# Mutating a nanobody against a HigB toxin

The target is a bacterial HigB family toxin from a type II toxin-antitoxin system.

Target sequence: MRVISKKPLREYWGKRPDTKSALEHWWKVTRKARWRNFADVRQSFGSADQRFGWTIFNIGGNKCRLVAKIDHLRGRVYVHRVMTHGEYDRGDWLRE

Starting nanobody, numbered sequentially along the chain: QVQLVESGGGLVQAGDSLRLSCAASGRISSDWAMAWFRQAPGKEREFVAAIIEEMGYRYYADSVRGRFTISKDNAKNTVNLRMNSLKSEDTAIYYCAAVEPSPGFKVDRAKNYDYWGQGTQVTVSS

Modelled complex:
């Protein structure tokens, strides 16, 4: 999958250095993956979920959440936001 | 087709409480966003509160946080706004809104809502 972009990951681990290794692992696995559907996504990341047309990844167990849009036909992953579990559980990702 | 009908508006004194209700008809599921917006004379429509029941998400504008409570009655397909410690600044027409969220949806953006009620007047006298 082509990841668009790595910038939200770098910005997040710049603030939370303990998340860097887990976010780089997600990026590396995702770049090598070919996800034709959501079942393929779950094969790579068993805790992945879908909400409102977004795919939500649980990164490094409990370190953070990554919200992305996946174009399965074009093989592209658009990173929307990386956030804490608390921010996700409050729904902060649906607000500006 | 979804229809929204607000009720519970009226004239009250500052410090009073009031409860607005929004009855929804048609197909609305628990993962829809339902919200209250308000518009005072001469002002733009502003966000008040929203709920996405499926996620347990509740949202409030800073001006109403701690005073207003949004809730959903699942049995009646009704969203309620309990307004406590009302101020003259809360005087407005209150609108119920609903949408099935999609990518790019922002909960506090009026233009992101597809269905609207006709509004109910709330007037707070000092």
């Amino acid at each position: 999958m082509r990841v668009i972009s790595k910038k939200p990951l770098r910005e997040y681990w710049g603030k939370r250095p303990d998340t860097k290794s887990a976010l780089e692992h997600w990026w590396k696995v995702t770049r090598k993956a070919r996800w034709r559907n959501f079942a393929d996504v779950r094969q790579s990341f068993g805790s992945a979920d879908q909400r409102f047309g977004w795919t939500i990844f649980n990164i490094g167990g409990n370190k953070c959440r990554l919200v992305a849009k996946i174009d399965h036909l074009r093989g592209r992953v658009y990173v929307h936001r990386v956030m804490t579990h608390g921010e996700y559980d409050r729904g902060d990702w649906l607000r500006e | 087709q979804v229809q929204l009908v607000e009720s519970g508006g009226g004239l009250v004194q500052a410090g009073d409480s009031l409860r607005l209700s929004c009855a929804a008809s048609g197909r609305i599921s628990s993962d829809w966003a339902m919200a209250w917006f308000r518009q005072a004379p001469g002002k733009e429509r502003e966000f008040v509160a929203a709920i996405i029941e499926e996620m347990g998400y509740r949202y409030y504008a800073d001006s109403v946080r701690g005073r207003f409570t949004i809730s959903k009655d699942n049995a009646k397909n009704t969203v309620n706004l309990r307004m406590n410690s009302l101020k003259s600044e809360d005087t407005a027409i209150y609108y119920c809104a609903a949408v099935e969220p999609s990518p790019g949806f922002k909960v506090d953006r009026a233009k992101n809502y597809d269905y609207w009620g006709q509004g109910t007047q709330v007037t707070v006298s000092s």

All structures and binding effects here are computed predictions, so experiments might show something different.

## Tryptophan in place of Pro101

Q: The binder's Pro101, in CDR3, rests against the target's Phe52. What does tryptophan do here?

A: The mutation is predicted to be strongly deleterious, and the mutant cannot be placed reliably on the target. Proline's compact ring may both fit the space and hold the loop in shape.

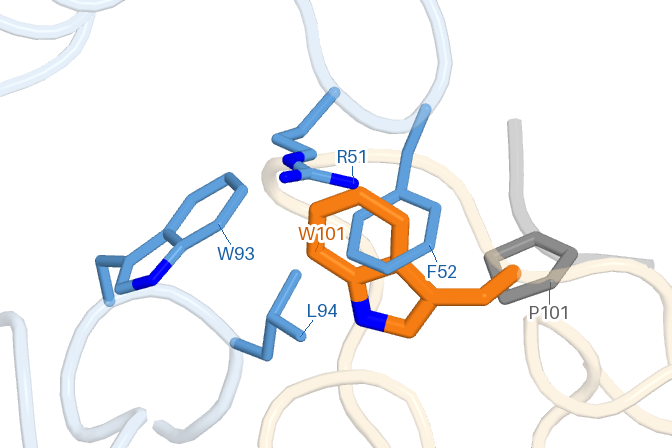
Tryptophan in place of Pro101, overlaid on the earlier pose near target Arg51, Phe52, Trp93 and Leu94, with the old side chain gray, the new one orange and target residues blue. The close-ups each come from a single predicted structure, whose polar contacts are dashed; the discussion ignores those that don't recur across predictions.

## Phenylalanine in place of Ile52, threonine in place of Gly104

Q: The binder's Ile52, in CDR2, contacts target Phe52, while Gly104 in CDR3 grazes target Trp54. How do phenylalanine and threonine fare in their places?

A: Together they are predicted to be highly deleterious, leaving no dependable binding mode. Both add bulk, and either could be responsible.

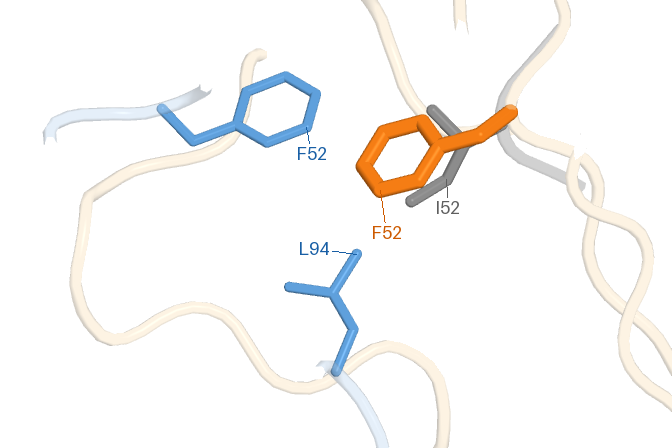
Phenylalanine in place of Ile52, near target Phe52 and Leu94.

## Arginine in place of Pro103

Q: Pro103 in the binder's CDR3 lies against target Phe52, Gly53 and Trp54. What if it becomes arginine?

A: A strongly deleterious effect is predicted, and the complex becomes uncertain. A long, flexible side chain probably cannot reproduce proline's compact fit and backbone restraint.

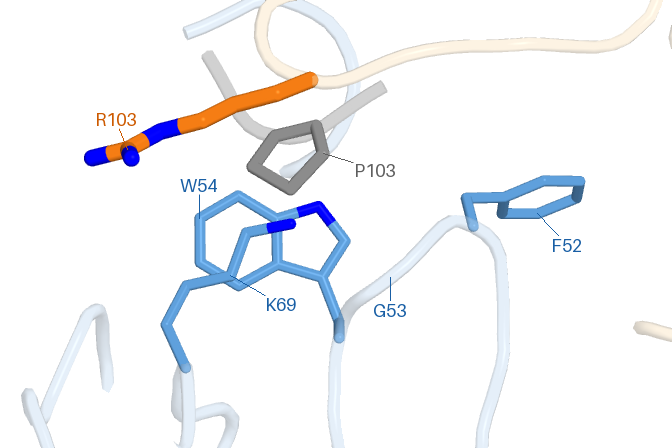
Arginine in place of Pro103, near target Phe52, Gly53, Trp54 and Lys69.

## Tyrosine in place of Pro103, phenylalanine in place of Gly104

Q: Both binder residues touch target Trp54, and Pro103 also meets Phe52 and Gly53. What happens with aromatics at both positions?

A: The pair is predicted to be severely deleterious. No trustworthy arrangement emerges, perhaps because the loop's shape depends on proline, glycine or both.

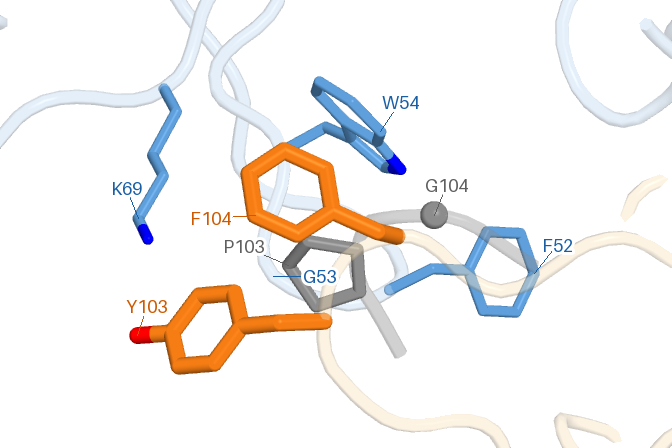
Tyrosine and phenylalanine in place of Pro103 and Gly104, near target Phe52, Gly53, Trp54 and Lys69.

## Tryptophan in place of Tyr57

Q: The binder's Tyr57, in CDR2, lies along the target's helical stretch, touching Asp89, Arg90, Gly91, Trp93 and Leu94. It hydrogen-bonds to Trp93 and the Tyr88 backbone. How does tryptophan compare?

A: It is predicted to be beneficial, and this mutant replaces the starting design as the incumbent. Trp57 keeps the packing, reaches target Phe52, and trades tyrosine's hydrogen bonds for one to the Asp89 backbone. The broader ring probably fills the site better.

CDR3 also shifts: Pro103 leaves target Gly53 and Trp54, which now hydrogen-bond to the backbones of Gly104 and Phe105, respectively.

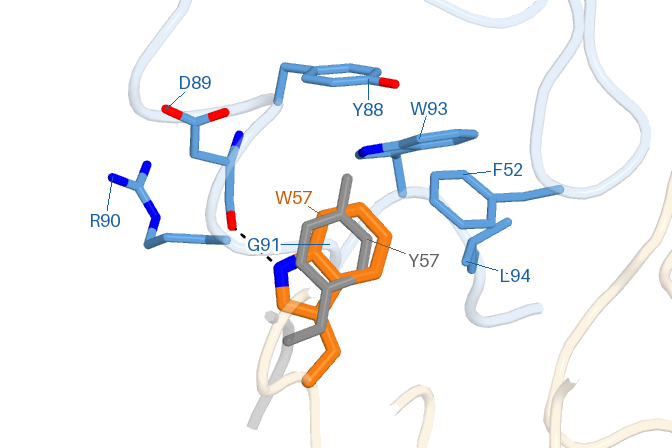
Tryptophan in place of Tyr57, among target Phe52, Tyr88, Asp89, Arg90, Gly91, Trp93 and Leu94.

## Valine in place of Ala33

Q: Ala33, in the binder's CDR1, has no lasting contact with the target. What does valine change?

A: The mutation is predicted to be deleterious. Val33 makes no steady contact either, but the binder's Asp108 moves away from target Arg95 and Glu96, suggesting an indirect effect on CDR3.

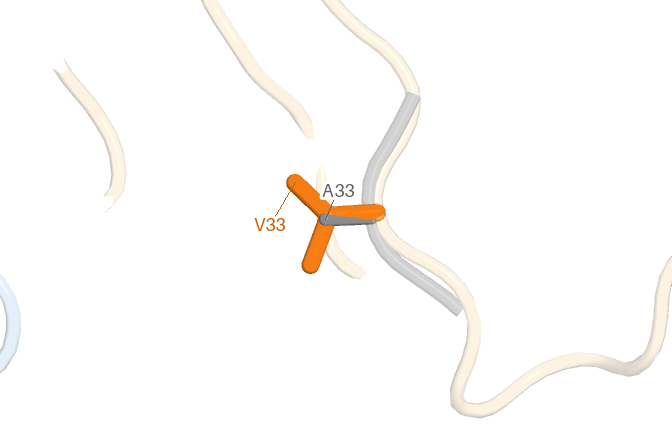
Valine in place of Ala33, with no target residue close enough to draw.

## Arginine in place of Glu100

Q: The binder's Glu100, in CDR3, makes no sustained target contact. What does reversing its charge with arginine do?

A: The effect is predicted to be deleterious, so Glu100 stays. Arg100 also sits clear of the target, and the contacts offer no explanation.

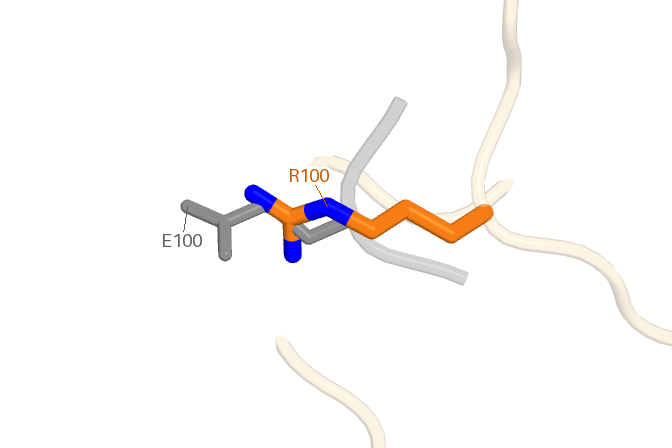
Arginine in place of Glu100, with no target residue within drawing range.

## Tryptophan in place of Glu54, threonine in place of Ser102

Q: The binder's Glu54, in CDR2, forms a salt bridge with target Arg51, and Ser102 in CDR3 brushes target Phe52 and Gly53. How does the double mutant fare?

A: These mutations are predicted to be strongly deleterious, with no reliable docking. Losing the salt bridge is a plausible cause, though threonine's role cannot be separated.

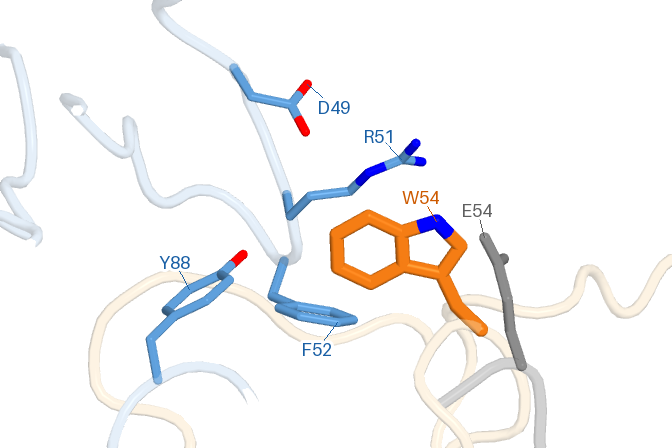
Tryptophan in place of Glu54, near target Asp49, Arg51, Phe52 and Tyr88.

## Leucine in place of Ile52

Q: The binder's Ile52 sits against target Phe52. What about its isomer, leucine?

A: This swap is predicted to be deleterious. Leu52 still touches Phe52, and the binder's Pro103 and Lys106 even gain contact with target Lys69 and Leu94, respectively. Contacts alone do not explain the loss, though isoleucine's branching near the backbone may fit better.

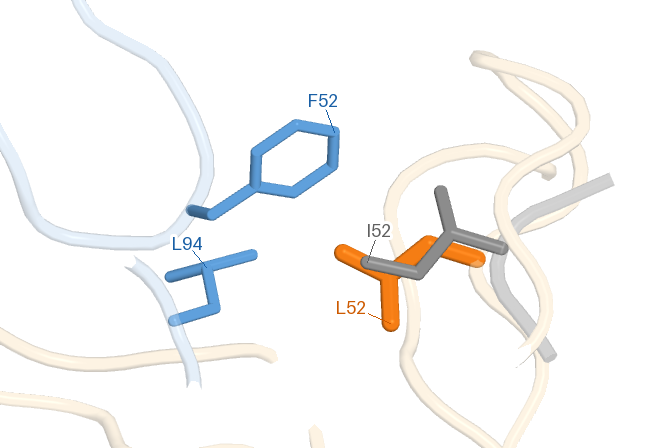
Leucine in place of Ile52, beside target Phe52 and Leu94.

## Tyrosine in place of Trp32, phenylalanine in place of Lys106

Q: The binder's Trp32, in CDR1, has no steady target contact. Lys106, in CDR3, lies against target Trp54 and Glu96 and hydrogen-bonds to His80 and the Arg95 backbone. What do the two mutations do?

A: The combination is predicted to be beneficial, and both enter the incumbent. Tyr32 stays off the interface, while Phe106 gives up the hydrogen bonds and nestles among target Trp54, His80, Leu94, Arg95 and Glu96. A nonpolar ring plausibly suits these neighbors, but the gain cannot be assigned to either mutation alone.

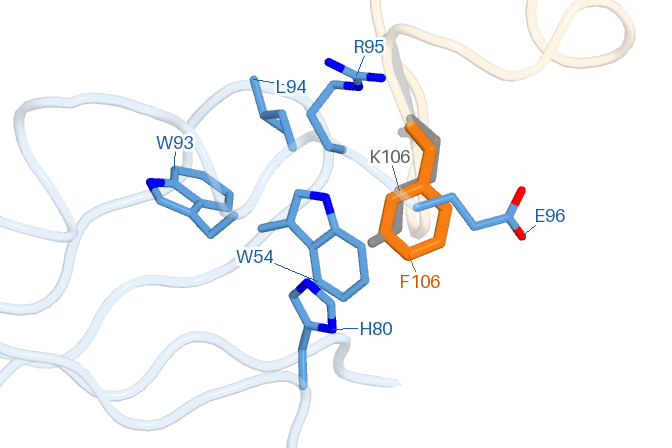
Phenylalanine in place of Lys106, among target Trp54, His80, Leu94, Arg95 and Glu96.

## Glutamine in place of Trp57

Q: The binder's Trp57 spans target Phe52, Asp89, Arg90, Gly91, Trp93 and Leu94, and hydrogen-bonds to the Asp89 backbone. How does glutamine perform?

A: Glutamine is predicted to be highly deleterious, and the binder's placement becomes doubtful. It can donate a hydrogen bond but lacks the broad ring this surface seems to need.

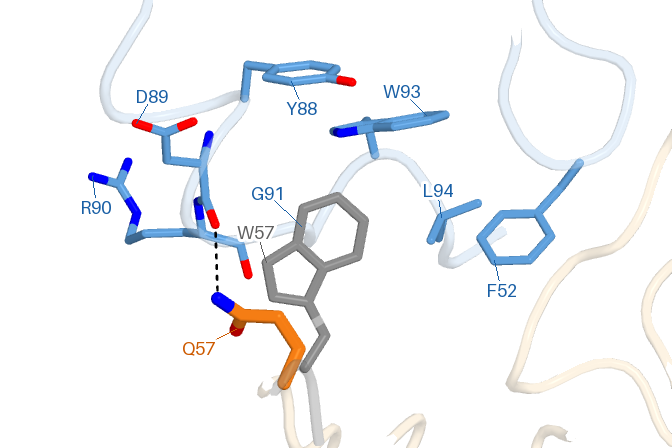
Glutamine in place of Trp57, near target Phe52, Asp89, Trp93 and Leu94.

## Serine in place of Gly104, tyrosine in place of Arg109

Q: In the binder's CDR3, Gly104 shares a backbone hydrogen bond with target Gly53, and Arg109 forms a salt bridge with target Glu96. What follows from mutating both?

A: The result is predicted to be severely deleterious, with no credible complex. Tyrosine cannot form the salt bridge, and serine may strain a backbone shape that suits glycine. Either could account for it.

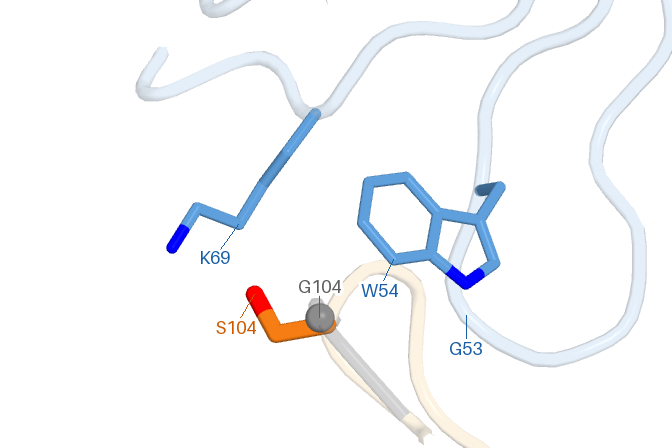
Serine in place of Gly104, overlaid on the earlier pose near target Gly53, Trp54 and Lys69.

## Threonine in place of Trp57

Q: The binder's Trp57 bridges target Phe52 and the stretch from Asp89 to Leu94. What happens with threonine?

A: The mutation is predicted to be strongly deleterious. Thr57 only skims target Asp89, Arg90 and Gly91, and the binder's Val107 stops packing against target Leu94. As with glutamine, the missing aromatic surface is the likely cause.

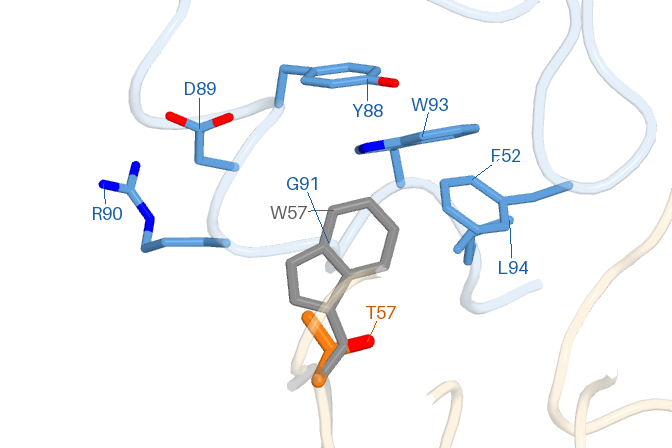
Threonine in place of Trp57, near target Phe52, Asp89, Arg90, Gly91, Trp93 and Leu94.

## Isoleucine in place of Phe106, serine in place of Asp108

Q: The binder's Phe106 sits among target Trp54, His80, Leu94, Arg95 and Glu96. Asp108, also in CDR3, salt-bridges to Arg95 and hydrogen-bonds to the Glu96 backbone, despite their like charges. How do isoleucine and serine do?

A: A highly deleterious effect is predicted. Ile106 retains only Glu96, and Ser108 hardly reaches Arg95. The binder's Tyr60 and Gly104 also lose their backbone hydrogen bonds to the target. Lost packing and lost charge pairing may both contribute.

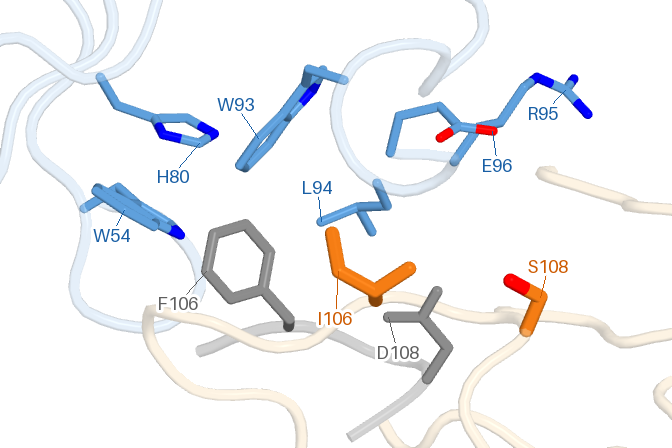
Isoleucine and serine in place of Phe106 and Asp108, near target Trp54, His80, Leu94, Arg95 and Glu96.

## Isoleucine in place of Tyr59

Q: Tyr59, in the binder's CDR2, hydrogen-bonds to the backbone of target Gly91 and leans on Gly91, Leu94 and Arg95. What does isoleucine do?

A: It is predicted to be strongly deleterious, and no binding mode can be trusted. Isoleucine lacks tyrosine's reach and hydroxyl, both of which probably matter here.

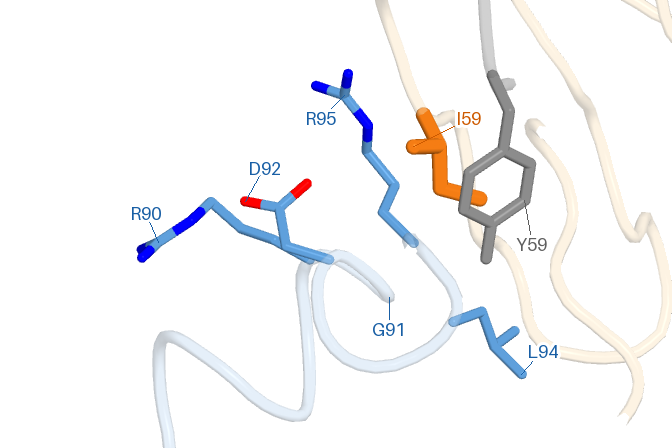
Isoleucine in place of Tyr59, near target Gly91, Leu94 and Arg95.

## Arginine in place of Glu100, alongside Tyr32 and Phe106

Q: The binder's Glu100 still has no steady target contact. How does arginine fare now that the incumbent carries Tyr32 and Phe106?

A: This time it is predicted to be beneficial, and Arg100 joins the incumbent. It makes no lasting target contact, so the reversal is unexplained. Its effect may depend on the rest of the binder.

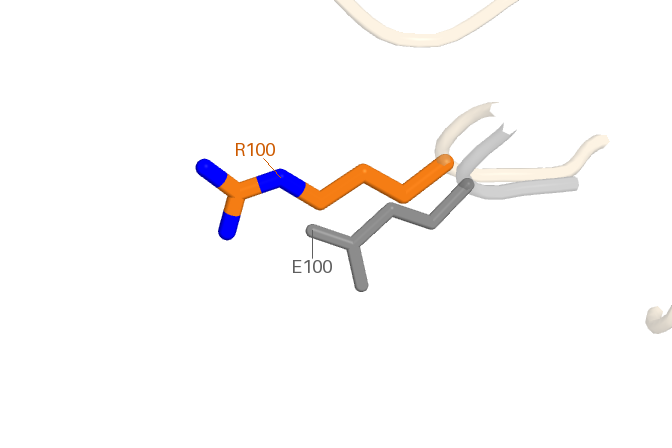
Arginine in place of Glu100, with no target residue near enough to show.

## Histidine in place of Phe106

Q: The binder's Phe106 contacts target Trp54, His80, Leu94, Arg95 and Glu96. How does histidine's ring compare?

A: Histidine is predicted to be severely deleterious. Like isoleucine, it keeps only Glu96, although the binder's Val107 regains contact with target Arg95. The smaller, more polar ring apparently fills the site poorly.

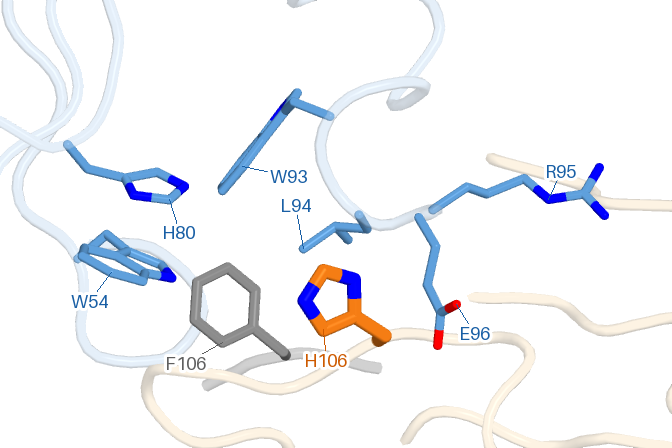
Histidine in place of Phe106, near target Trp54, His80, Leu94, Arg95 and Glu96.

## Glycine in place of Tyr59

Q: The binder's Tyr59 engages target Gly91, Leu94 and Arg95. What if glycine removes its side chain?

A: The mutation is predicted to be highly deleterious. Gly59 loses steady contact and the interface rearranges: the binder's Glu54 loses its salt bridge to target Arg51, and Trp57 leaves target Phe52. Tyr59 seems to help position all of CDR2.

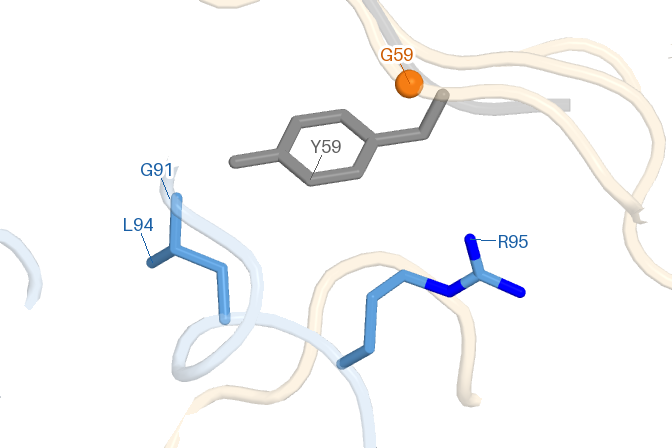
Glycine in place of Tyr59, near target Gly91, Leu94 and Arg95.

## Proline in place of Ala110

Q: Ala110, in the binder's CDR3, has no persistent target contact. What does proline do?

A: It is predicted to be neutral, and the incumbent keeps alanine. Pro110 stays off the target, while the binder's Val107 picks up contact with target Arg95. The loop apparently tolerates the restraint.

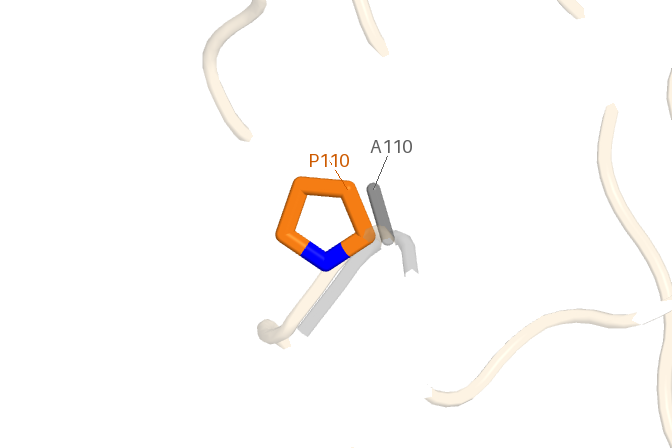
Proline in place of Ala110, with no target residue close enough to draw.

## The resulting design

The best design has tyrosine in place of Trp32, tryptophan in place of Tyr57, arginine in place of Glu100 and phenylalanine in place of Lys106. It is predicted to be a large improvement on the start, with a confidently modelled interface.

Final sequence: QVQLVESGGGLVQAGDSLRLSCAASGRISSDYAMAWFRQAPGKEREFVAAIIEEMGWRYYADSVRGRFTISKDNAKNTVNLRMNSLKSEDTAIYYCAAVRPSPGFFVDRAKNYDYWGQGTQVTVSS

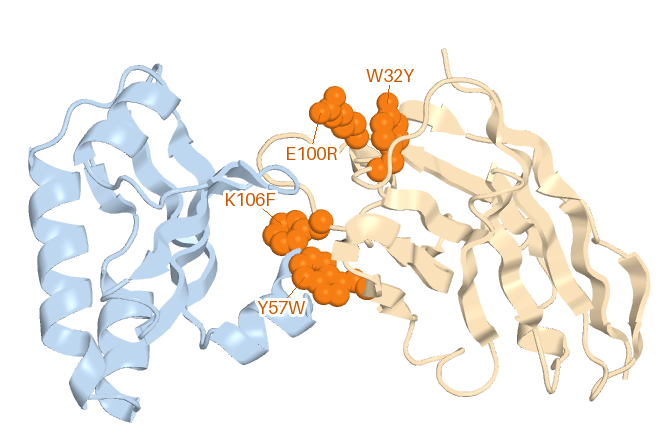
The final complex, with the target pale blue, the binder pale orange and the mutated side chains as orange spheres.

## What this target wants from a binder

The predictions favor aromatics at three binder positions: tryptophan at 57, bridging target Phe52 and the helical stretch; tyrosine at 59, hydrogen-bonding to the target's Gly91 backbone; and phenylalanine at 106, amid target Trp54, His80 and Leu94. They disfavor glutamine or threonine at 57, isoleucine or glycine at 59, and histidine at 106.

Near target Phe52 and Gly53, they favor keeping the binder's Ile52, Pro101 and Pro103 and avoiding extra bulk. Gly104 also looks worth keeping, as do the salt bridges from binder Glu54, Asp108 and Arg109 to target Arg51, Arg95 and Glu96, respectively, though these four residues are only mutated alongside others.

Away from the interface, the predictions prefer alanine to valine at binder position 33, and favor Arg100 only in the design carrying Tyr32 and Phe106.